Target, the DNA/RNA-binding protein Alba from Thermoprotei: MSMEESRITIGNKPILDYIVSIAILFNQGVKRIVIRGKGDNISKAVAVYNAIKERMGDAVKLSDVRIGSENRKGKLTSFIEIVIERIM
Starting binder, a nanobody of 119 residues: QVQLVESGGGLVQAGGSLRLSCGASGTTFTINRMGWYRQASGKQRELVASITDDGFTVYADSVKGRFTISRDNAKNTVYLQMNSLKPEDTAVYYCKAVRRTRSREYDYWGQGTQVTVSS

Folding the sequences together gives this model.
Amino acid sequence: MSMEESRITIGNKPILDYIVSIAILFNQGVKRIVIRGKGDNISKAVAVYNAIKERMGDAVKLSDVRIGSENRKGKLTSFIEIVIERIM
Amino acid sequence: QVQLVESGGGLVQAGGSLRLSCGASGTTFTINRMGWYRQASGKQRELVASITDDGFTVYADSVKGRFTISRDNAKNTVYLQMNSLKPEDTAVYYCKAVRRTRSREYDYWGQGTQVTVSS
Repeated sequence: MSMEESRITIGNKPILDYIVSIAILFNQGVKRIVIRGKGDNISKAVAVYNAIKERMGDAVKLSDVRIGSENRKGKLTSFIEIVIERIM
Repeated sequence: QVQLVESGGGLVQAGGSLRLSCGASGTTFTINRMGWYRQASGKQRELVASITDDGFTVYADSVKGRFTISRDNAKNTVYLQMNSLKPEDTAVYYCKAVRRTRSREYDYWGQGTQVTVSS
């Protein structure tokens, strides 16, 4: 598993659990994290990003935002991917 | 008006230790995030460490394991314990405080304190 990038898919856990997971990954040396939210979890993915940016400030950079839809078993589901990078 | 005053800088030999302090005055509100930046001569200012009021910490890779940030929320004071100092740590160290309201963030900076690490 590359230490340069990791992916976190937003589900039913509290936002704080995702914040802790992101912090652990950065402390382990991961440089890029993709925060992924689908359907009803798109707004939650943004909230996780906002909470990380509030805590890390200049230590984290928003490097990309990807939006789209994917077709799974005939159901079209919207998604967001928020790409953050650790600065320092 | 929030004012930040740094102290604890000075001249120290490589391998030595210093402890920086920064107190925030002019407010009774807890400061949401406090931290330390440094600027070596001819270089860009860089984040060294930061800490939120609930204890979330960030460290630059270059100082991990050697520096420890802490704060006293009752005093609105942030500390940086700097151990195993290297000549590369020589810089002016600036305290930063971030206060957040419902609608905006306010950044406050101290005047800086010089840290010089001799070989």

Both chains were numbered sequentially from the first residue shown, so the nanobody positions do not follow a standard antibody scheme. Structures and binding outcomes alike came from computation, and nothing here was measured at the bench.

The starting nanobody was modelled against a mixed patch of Alba. Target residues Ala23, Glu54, Arg55 and Met56 lay in helices, Arg86 in a strand, and Lys31, Asp58, Ala59 and Met88 in loops. The patch thus combined greasy surface with charges of both signs. In CDR2, binder Phe56 packed against target Ala23, Arg55 and Met56, Val58 against Met56 and Ala59, and Asp54 formed a salt bridge with Arg55. In CDR3, binder Lys96 paired with target Asp58 and Arg100 with Glu54. CDR1 contributed Arg33, whose side chain hydrogen-bonded to the backbone of target Glu54. From the framework, binder Tyr37 hydrogen-bonded to Asp58, and Asp61 formed salt bridges with Lys31 and Arg86.

The first candidate carried three mutations: Arg33 to Val in CDR1, Thr52 to Glu in CDR2 and Arg100 to Asp in CDR3. Against the target, this variant was predicted to perform far worse than the starting design, which remained the current lead. Arg33 had bonded to the backbone of target Glu54, Thr52 had packed against Arg55, and Arg100 had paired with Glu54. The model gave no trustworthy placement for the replacements. One likely problem was Asp100, which would have brought a negative charge towards the negative Glu54.

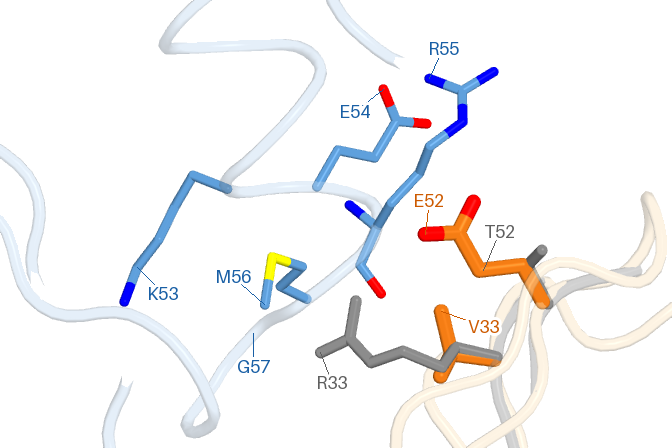
Binder mutations Thr52 to Glu and Arg33 to Val, old side chains gray and new ones orange, laid onto the earlier pose beside target Lys53, Glu54, Arg55, Met56 and Gly57 in blue. Throughout, dashed lines are the polar contacts of just the one model drawn; the text goes by what most predictions agree on, which may be fewer bonds.

The second candidate combined Val58 to Phe in CDR2 with Arg100 to Lys in CDR3. Here's what the pair did to this binder: it raised predicted affinity by a large margin, and the variant became the current lead. Val58 had packed on target Met56 and Ala59; Phe58 reached Ala23, Arg55, Met56 and Met88. Lys100 still packed on target Glu54, though the salt bridge was no longer seen. Nearby, binder Phe56 gained Leu16 and Val20 while losing Met56, and the backbone of binder Thr57 now hydrogen-bonded to target Asn27. The larger hydrophobic surface of Phe58 probably helped, but the two mutations were not separated.

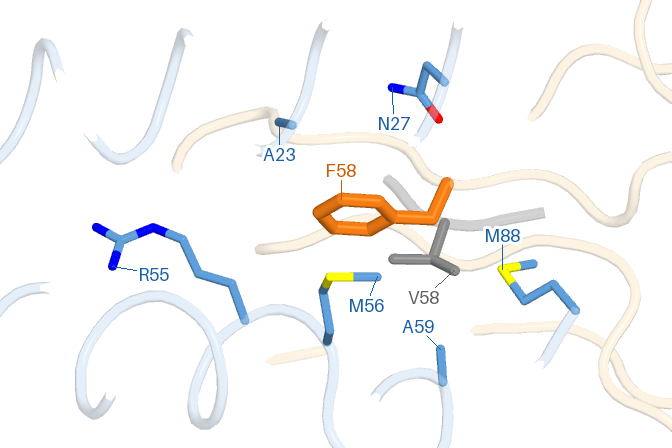
Binder mutation Val58 to Phe, with target Ala23, Asn27, Arg55, Met56, Ala59 and Met88.

The third candidate changed Thr30 to Ile and Asn32 to Ile in CDR1, and Thr52 to Ser in CDR2. In the modelled complex with the target, it was expected to bind more favorably than the current lead, and it took over that place. Neither version of residue 30 held a steady target contact. Ile32 packed against target Glu54, where Asn32 had made no steady contact, and Ser52 kept the packing on Arg55. Binder Arg33 also gained Met56 and Gly57, while Phe58 lost Arg55 and Lys100 lost its packing on Glu54. The added hydrophobic surface of Ile32 may have contributed.

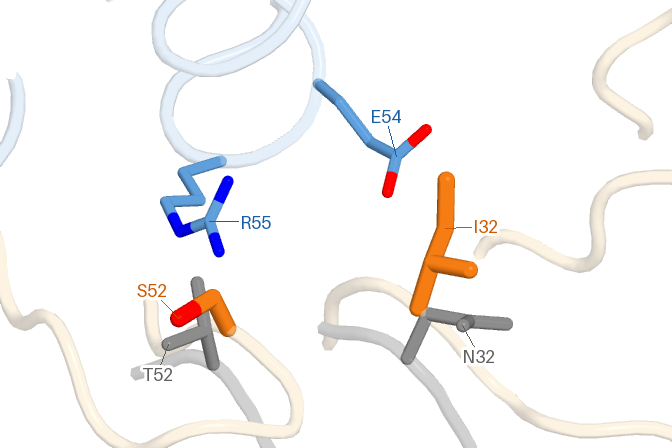
Binder mutations Thr52 to Ser and Asn32 to Ile, with target Glu54 and Arg55.

The fourth candidate paired Arg33 to Ile in CDR1 with Phe58 to Tyr in CDR2. Against the target, it was predicted to perform far worse than the current lead, which was kept. Arg33 had bonded to the backbone of target Glu54 and packed on Met56 and Gly57; Phe58 had packed on Ala23 and Met56. The new side chains could not be placed reliably. Ile33 has no side-chain group able to hydrogen-bond, which may explain part of the drop.

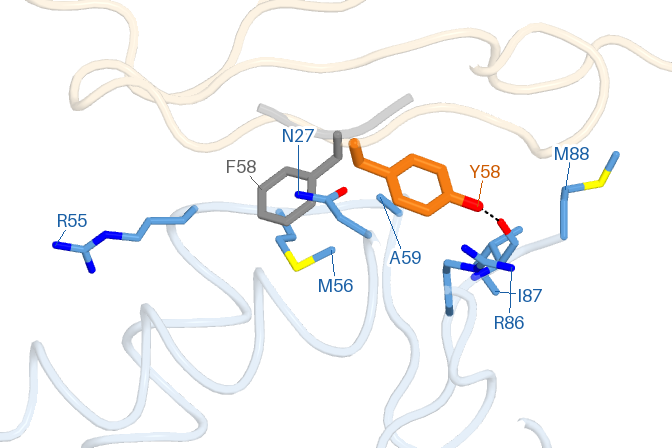
Binder mutation Phe58 to Tyr, with target Asn27, Arg55, Met56, Ala59, Arg86, Ile87 and Met88.

The fifth candidate brought Ile31 to Phe in CDR1, Ser50 to Thr in CDR2 and Arg99 to His in CDR3. Here's what the set did to this binder: it raised predicted affinity, and the variant became the current lead. Positions 31 and 99 had no steady target contact before or after. Ser50 had none either, while Thr50 grazed target Met56 and Ala59. That light touch hardly accounts for the gain, so most of it was left unexplained.

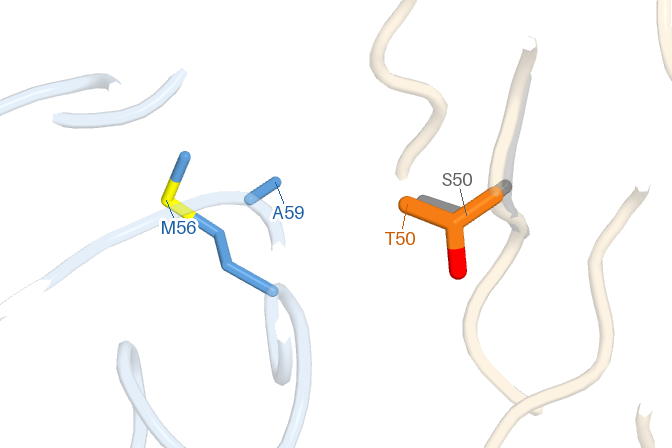
Binder mutation Ser50 to Thr, with target Met56 and Ala59.

The sixth candidate changed Ile32 to Asn in CDR1, Phe58 to Val in CDR2 and Ser103 to Tyr in CDR3. In the modelled complex, it was expected to bind far less favorably than the current lead, which stayed in place. Asn32 only brushed target Glu54, where Ile32 had packed. Val58 kept Met56 and picked up Ala59 but lost Ala23, while residue 103 was away from the target in both versions. Binder Phe56 lost Leu16 and Val20, and Thr57 lost its backbone bond to Asn27. The smaller Val58 probably filled the greasy surface less well.

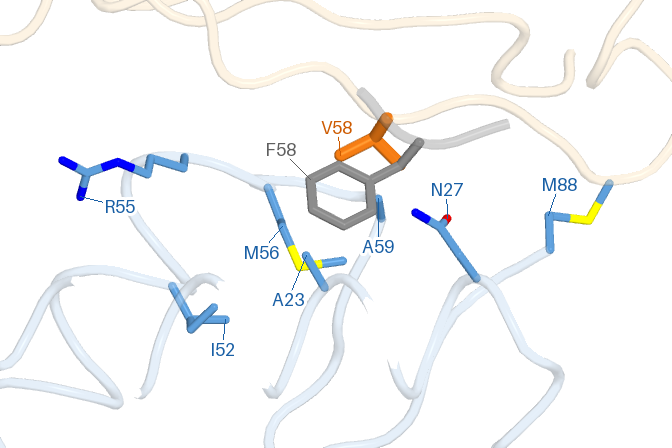
Binder mutation Phe58 to Val, with target Ala23, Asn27, Ile52, Arg55, Met56, Ala59 and Met88.

The seventh candidate combined Arg33 to Ile in CDR1 with Asp54 to His and Phe58 to Leu in CDR2. Against the target, it was predicted to perform far worse than the current lead, which did not change. At stake were the bond from Arg33 to the backbone of target Glu54, the salt bridge from Asp54 to Arg55, and the packing of Phe58 on Ala23 and Met56. No dependable pose emerged. Replacing Asp54 with His removed the negative charge facing Arg55, a plausible contributor.

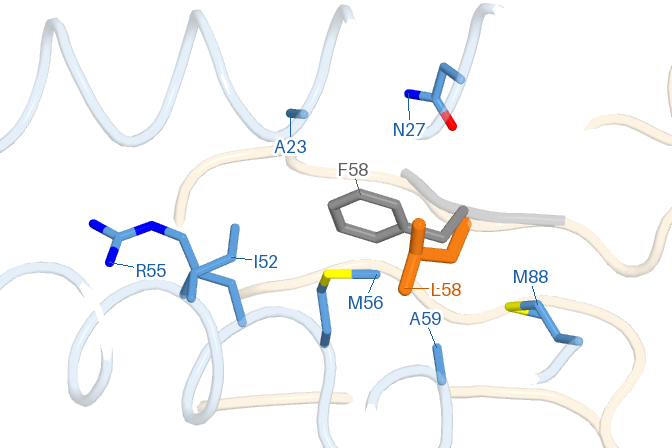
Binder mutation Phe58 to Leu, laid onto the earlier pose, with target Ala23, Asn27, Ile52, Arg55, Met56, Ala59 and Met88.

The eighth candidate carried Arg33 to Tyr in CDR1, and Asp54 to Glu and Thr57 to His in CDR2. Here's what the set did to this binder: it lowered predicted affinity greatly, and the current lead was retained. Arg33 had held the backbone of target Glu54, Asp54 had paired with Arg55, and the backbone of Thr57 had bonded to Asn27. Glu54 of the binder kept the negative charge, so charge loss there cannot be the reason. With the new arrangement unresolved, the cause stayed open.

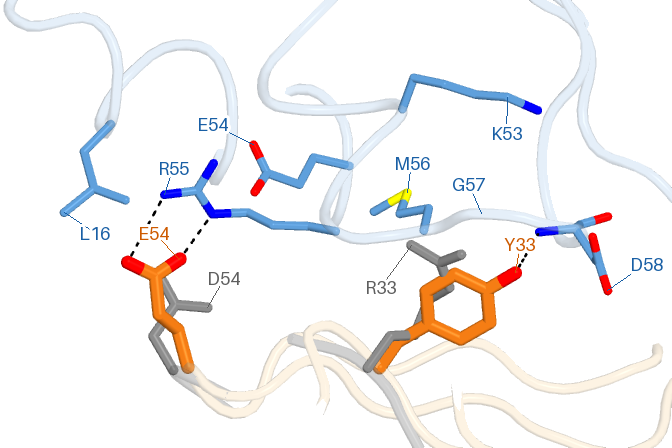
Binder mutations Arg33 to Tyr and Asp54 to Glu, with target Leu16, Lys53, Glu54, Arg55, Met56, Gly57 and Asp58.

The ninth candidate changed Ser52 to Arg and Tyr59 to Lys in CDR2, and Lys96 to Arg in CDR3. In the modelled complex, it was expected to bind far less favorably than the current lead, which held. Ser52 had packed on target Arg55, Tyr59 had lightly touched Arg86 and Met88, and Lys96 had paired with Asp58. The new contacts could not be read with confidence. Arg52 would have put a positive charge near the positive Arg55, a likely source of repulsion.

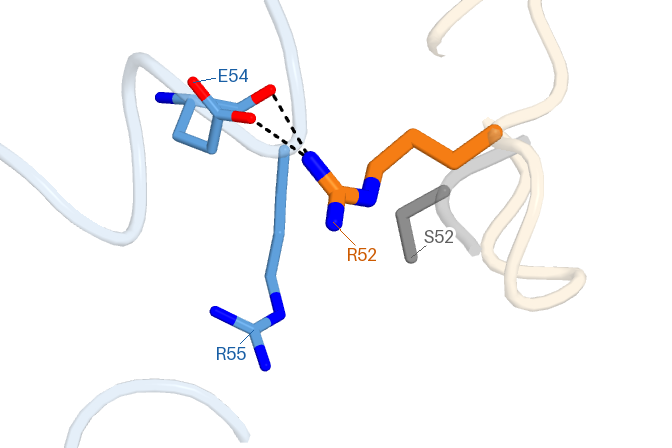
Binder mutation Ser52 to Arg, with target Glu54 and Arg55.

The tenth candidate joined Ile32 to Asn in CDR1 and Phe58 to Val in CDR2 with Glu105 to Arg in CDR3. Against the target, it was predicted to perform far worse than the current lead, which was carried on. Asn32 merely skimmed target Glu54. Val58 touched Met56, Ala59 and Met88 but not Ala23, and the backbone bond from binder Thr57 to Asn27 disappeared. Residue 105 made no steady contact in either form. Reduced hydrophobic bulk at position 58 again seemed a reasonable explanation, though Asn32 was also present.

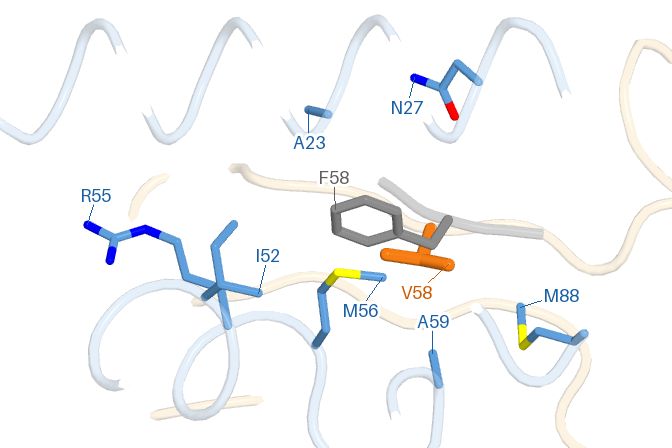
Binder mutation Phe58 to Val, as combined with Glu105 to Arg, with target Ala23, Asn27, Ile52, Arg55, Met56, Ala59 and Met88.

The eleventh candidate brought Ile32 to Val in CDR1, and Ser52 to Tyr and Phe56 to His in CDR2. Here's what the set did to this binder: it lowered predicted affinity greatly, leaving the current lead as it was. Ile32 had packed on target Glu54 and Ser52 on Arg55, while Phe56 had covered Leu16, Ile19, Val20, Ala23 and Arg55. The variant's pose was too uncertain to interpret. His56 is more polar than Phe and probably suited that largely greasy surface less well.

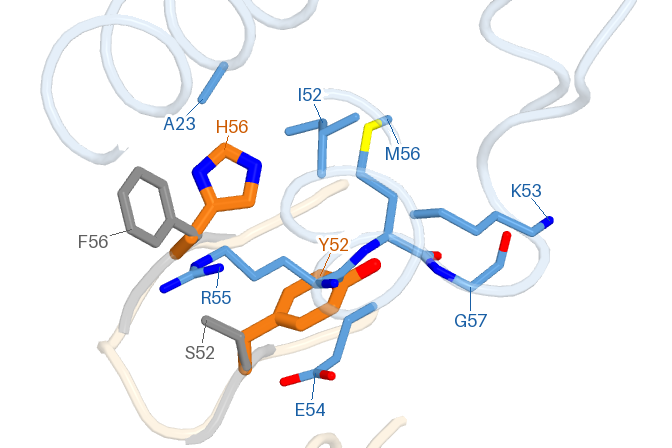
Binder mutations Phe56 to His and Ser52 to Tyr, laid onto the earlier pose, with target Ala23, Ile52, Lys53, Glu54, Arg55, Met56 and Gly57.

The twelfth candidate made three CDR2 mutations: Ser52 to Leu, Thr57 to Ser and Tyr59 to Met. In the modelled complex, it was expected to bind far less favorably than the current lead, which was not replaced. Leu52 still packed on target Arg55, and Ser57 kept the backbone bond to Asn27. Met59 grazed Asn27 instead of Arg86 and Met88. Binder Phe58 gained Phe26, Asn27 and Ala59, but Ile32 lost Glu54 and Phe56 lost Leu16 and Ile19. The contacts did not show which mutation was responsible.

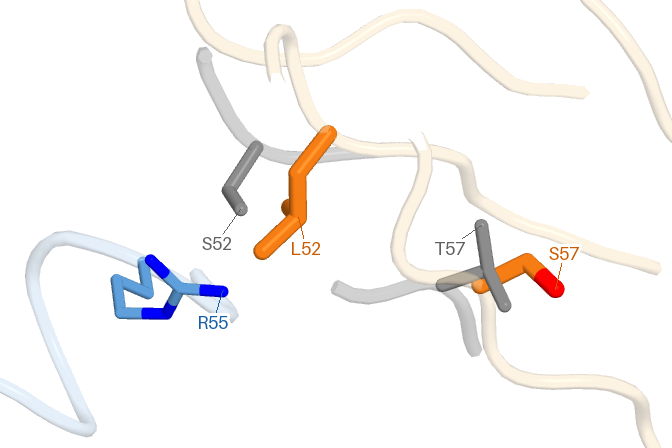
Binder mutations Ser52 to Leu and Thr57 to Ser, with target Arg55.

The thirteenth candidate combined Arg33 to Ile in CDR1 with Phe56 to Leu and Tyr59 to Arg in CDR2. Against the target, it was predicted to perform far worse than the current lead, which remained. The mutations replaced the Arg33 bond to the backbone of target Glu54, the broad packing of Phe56 on the helices, and the slight touch of Tyr59 on Arg86 and Met88. The model did not commit to a new arrangement. Arg59 would have added a positive charge near the positive Arg86, which may have hurt.

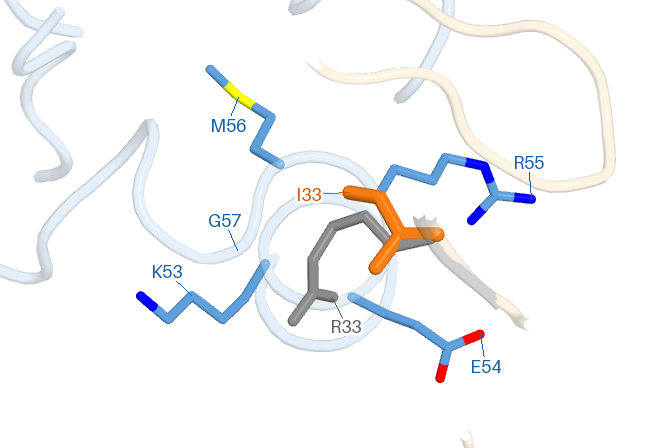
Binder mutation Arg33 to Ile, laid onto the earlier pose, with target Lys53, Glu54, Arg55, Met56 and Gly57.

The fourteenth candidate carried Ile32 to His in CDR1, and Thr50 to Val and Asp54 to Trp in CDR2. Here's what the set did to this binder: it lowered predicted affinity greatly, and the current lead stood. Ile32 had packed on target Glu54, Thr50 had grazed Met56 and Ala59, and Asp54 had paired with Arg55. The replacements had no reliable placement. Trp54 is uncharged and could not have kept the salt bridge, a probable part of the loss.

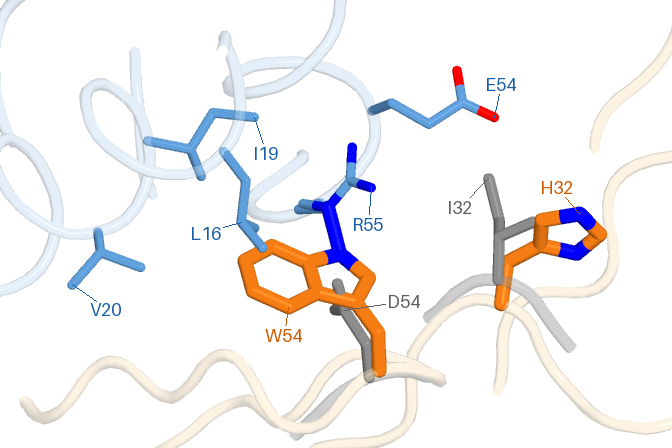
Binder mutations Asp54 to Trp and Ile32 to His, with target Leu16, Ile19, Val20, Glu54 and Arg55.

The fifteenth candidate changed Arg33 to Gln in CDR1, and Thr57 to Asp and Phe58 to Leu in CDR2. In the modelled complex, it was expected to bind far less favorably than the current lead, which was kept. Gln33 retained the bond to the backbone of target Glu54 but packed on Arg55 rather than Met56 and Gly57. Asp57 kept its backbone bond to Asn27. Leu58 packed on Phe26 and Met56, giving up Ala23, and binder Ile32 lost Glu54. The loss of the aromatic ring at position 58 may have mattered.

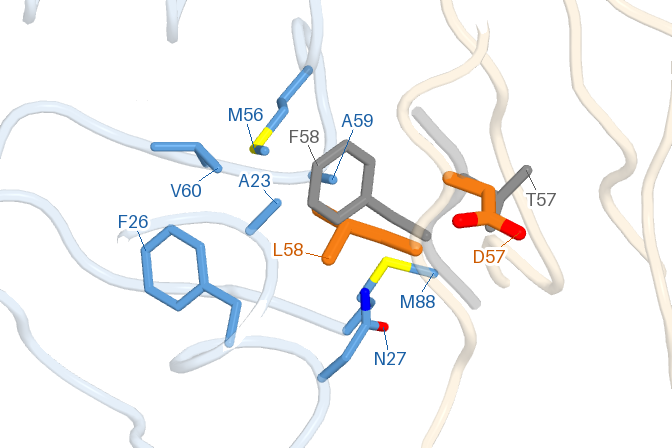
Binder mutations Phe58 to Leu and Thr57 to Asp, with target Ala23, Phe26, Asn27, Met56, Ala59, Val60 and Met88.

The sixteenth candidate joined Ile32 to Arg and Arg33 to Gln in CDR1 with Phe56 to Leu in CDR2. Against the target, it was predicted to perform far worse than the current lead, which was unchanged. Arg32 packed on target Glu54 and added a salt bridge with it. Gln33 now bonded to the backbone of Arg55 and Met56 instead of Glu54. Leu56 only grazed Ile19 and Arg55, where Phe56 had also covered Leu16, Val20 and Ala23. That lost hydrophobic packing probably outweighed the new salt bridge.

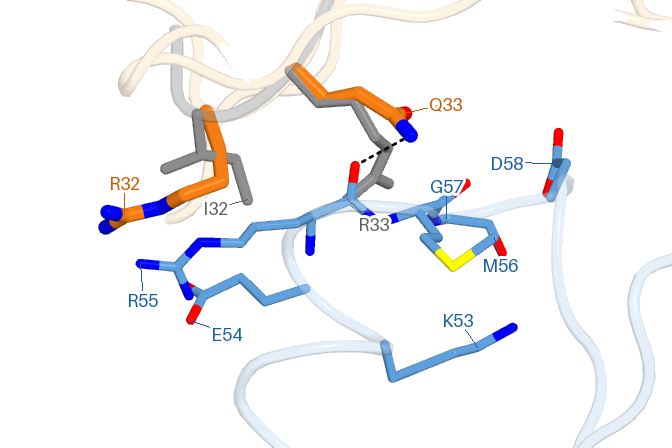
Binder mutations Arg33 to Gln and Ile32 to Arg, with target Lys53, Glu54, Arg55, Met56, Gly57 and Asp58.

The overall best was therefore the fifth candidate, which kept the mutations of the second and third and was predicted to bind far better than the starting design.

Best design: QVQLVESGGGLVQAGGSLRLSCGASGTTFIFIRMGWYRQASGKQRELVATISDDGFTFYADSVKGRFTISRDNAKNTVYLQMNSLKPEDTAVYYCKAVHKTRSREYDYWGQGTQVTVSS

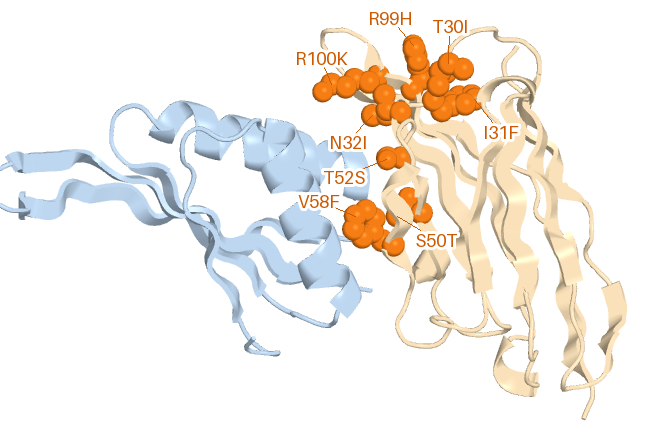
The whole final complex, target pale blue and binder pale orange, with side chains that differ from the start as orange spheres.

For this face of Alba, the predictions favored a greasy CDR2 centre framed by matched charges. Phe at binder position 56 covered target Leu16, Ile19, Val20 and Ala23, and Phe at 58 covered Ala23 and Met56. Sets that put Leu or His at 56, or Val, Leu or Tyr at 58, all fared far worse. Arg33 was favored for its side-chain bond to the backbone of target Glu54 and its packing on Met56 and Gly57; Val, Ile, Tyr and Gln all appeared in losing sets, even where Gln kept that bond.

Around this core, the predictions favored Asp at binder position 54 facing target Arg55, Lys at 96 facing Asp58, and a basic residue at 100 facing Glu54. Matching the charge was not always enough, since sets with Glu54 or Arg96 in the binder also failed. Ile suited position 32 better than the alternatives tried, and small Ser suited 52, where sets with Glu, Arg, Tyr or Leu lost. Tyr59 touched the target only lightly, yet every set replacing it did far worse. At position 57 the useful contact came from the backbone, and it survived the changes to Ser and Asp.

The things to avoid were shrinking or polarizing the aromatic pair, placing positive charge near target Arg55 or Arg86, and placing negative charge near Glu54. Every candidate combined mutations, so these remain patterns across sets rather than proven effects of single residues. The framework contacts from Tyr37, Leu47, Ala60, Asp61 and Lys64 were never varied, and keeping them is the cautious choice.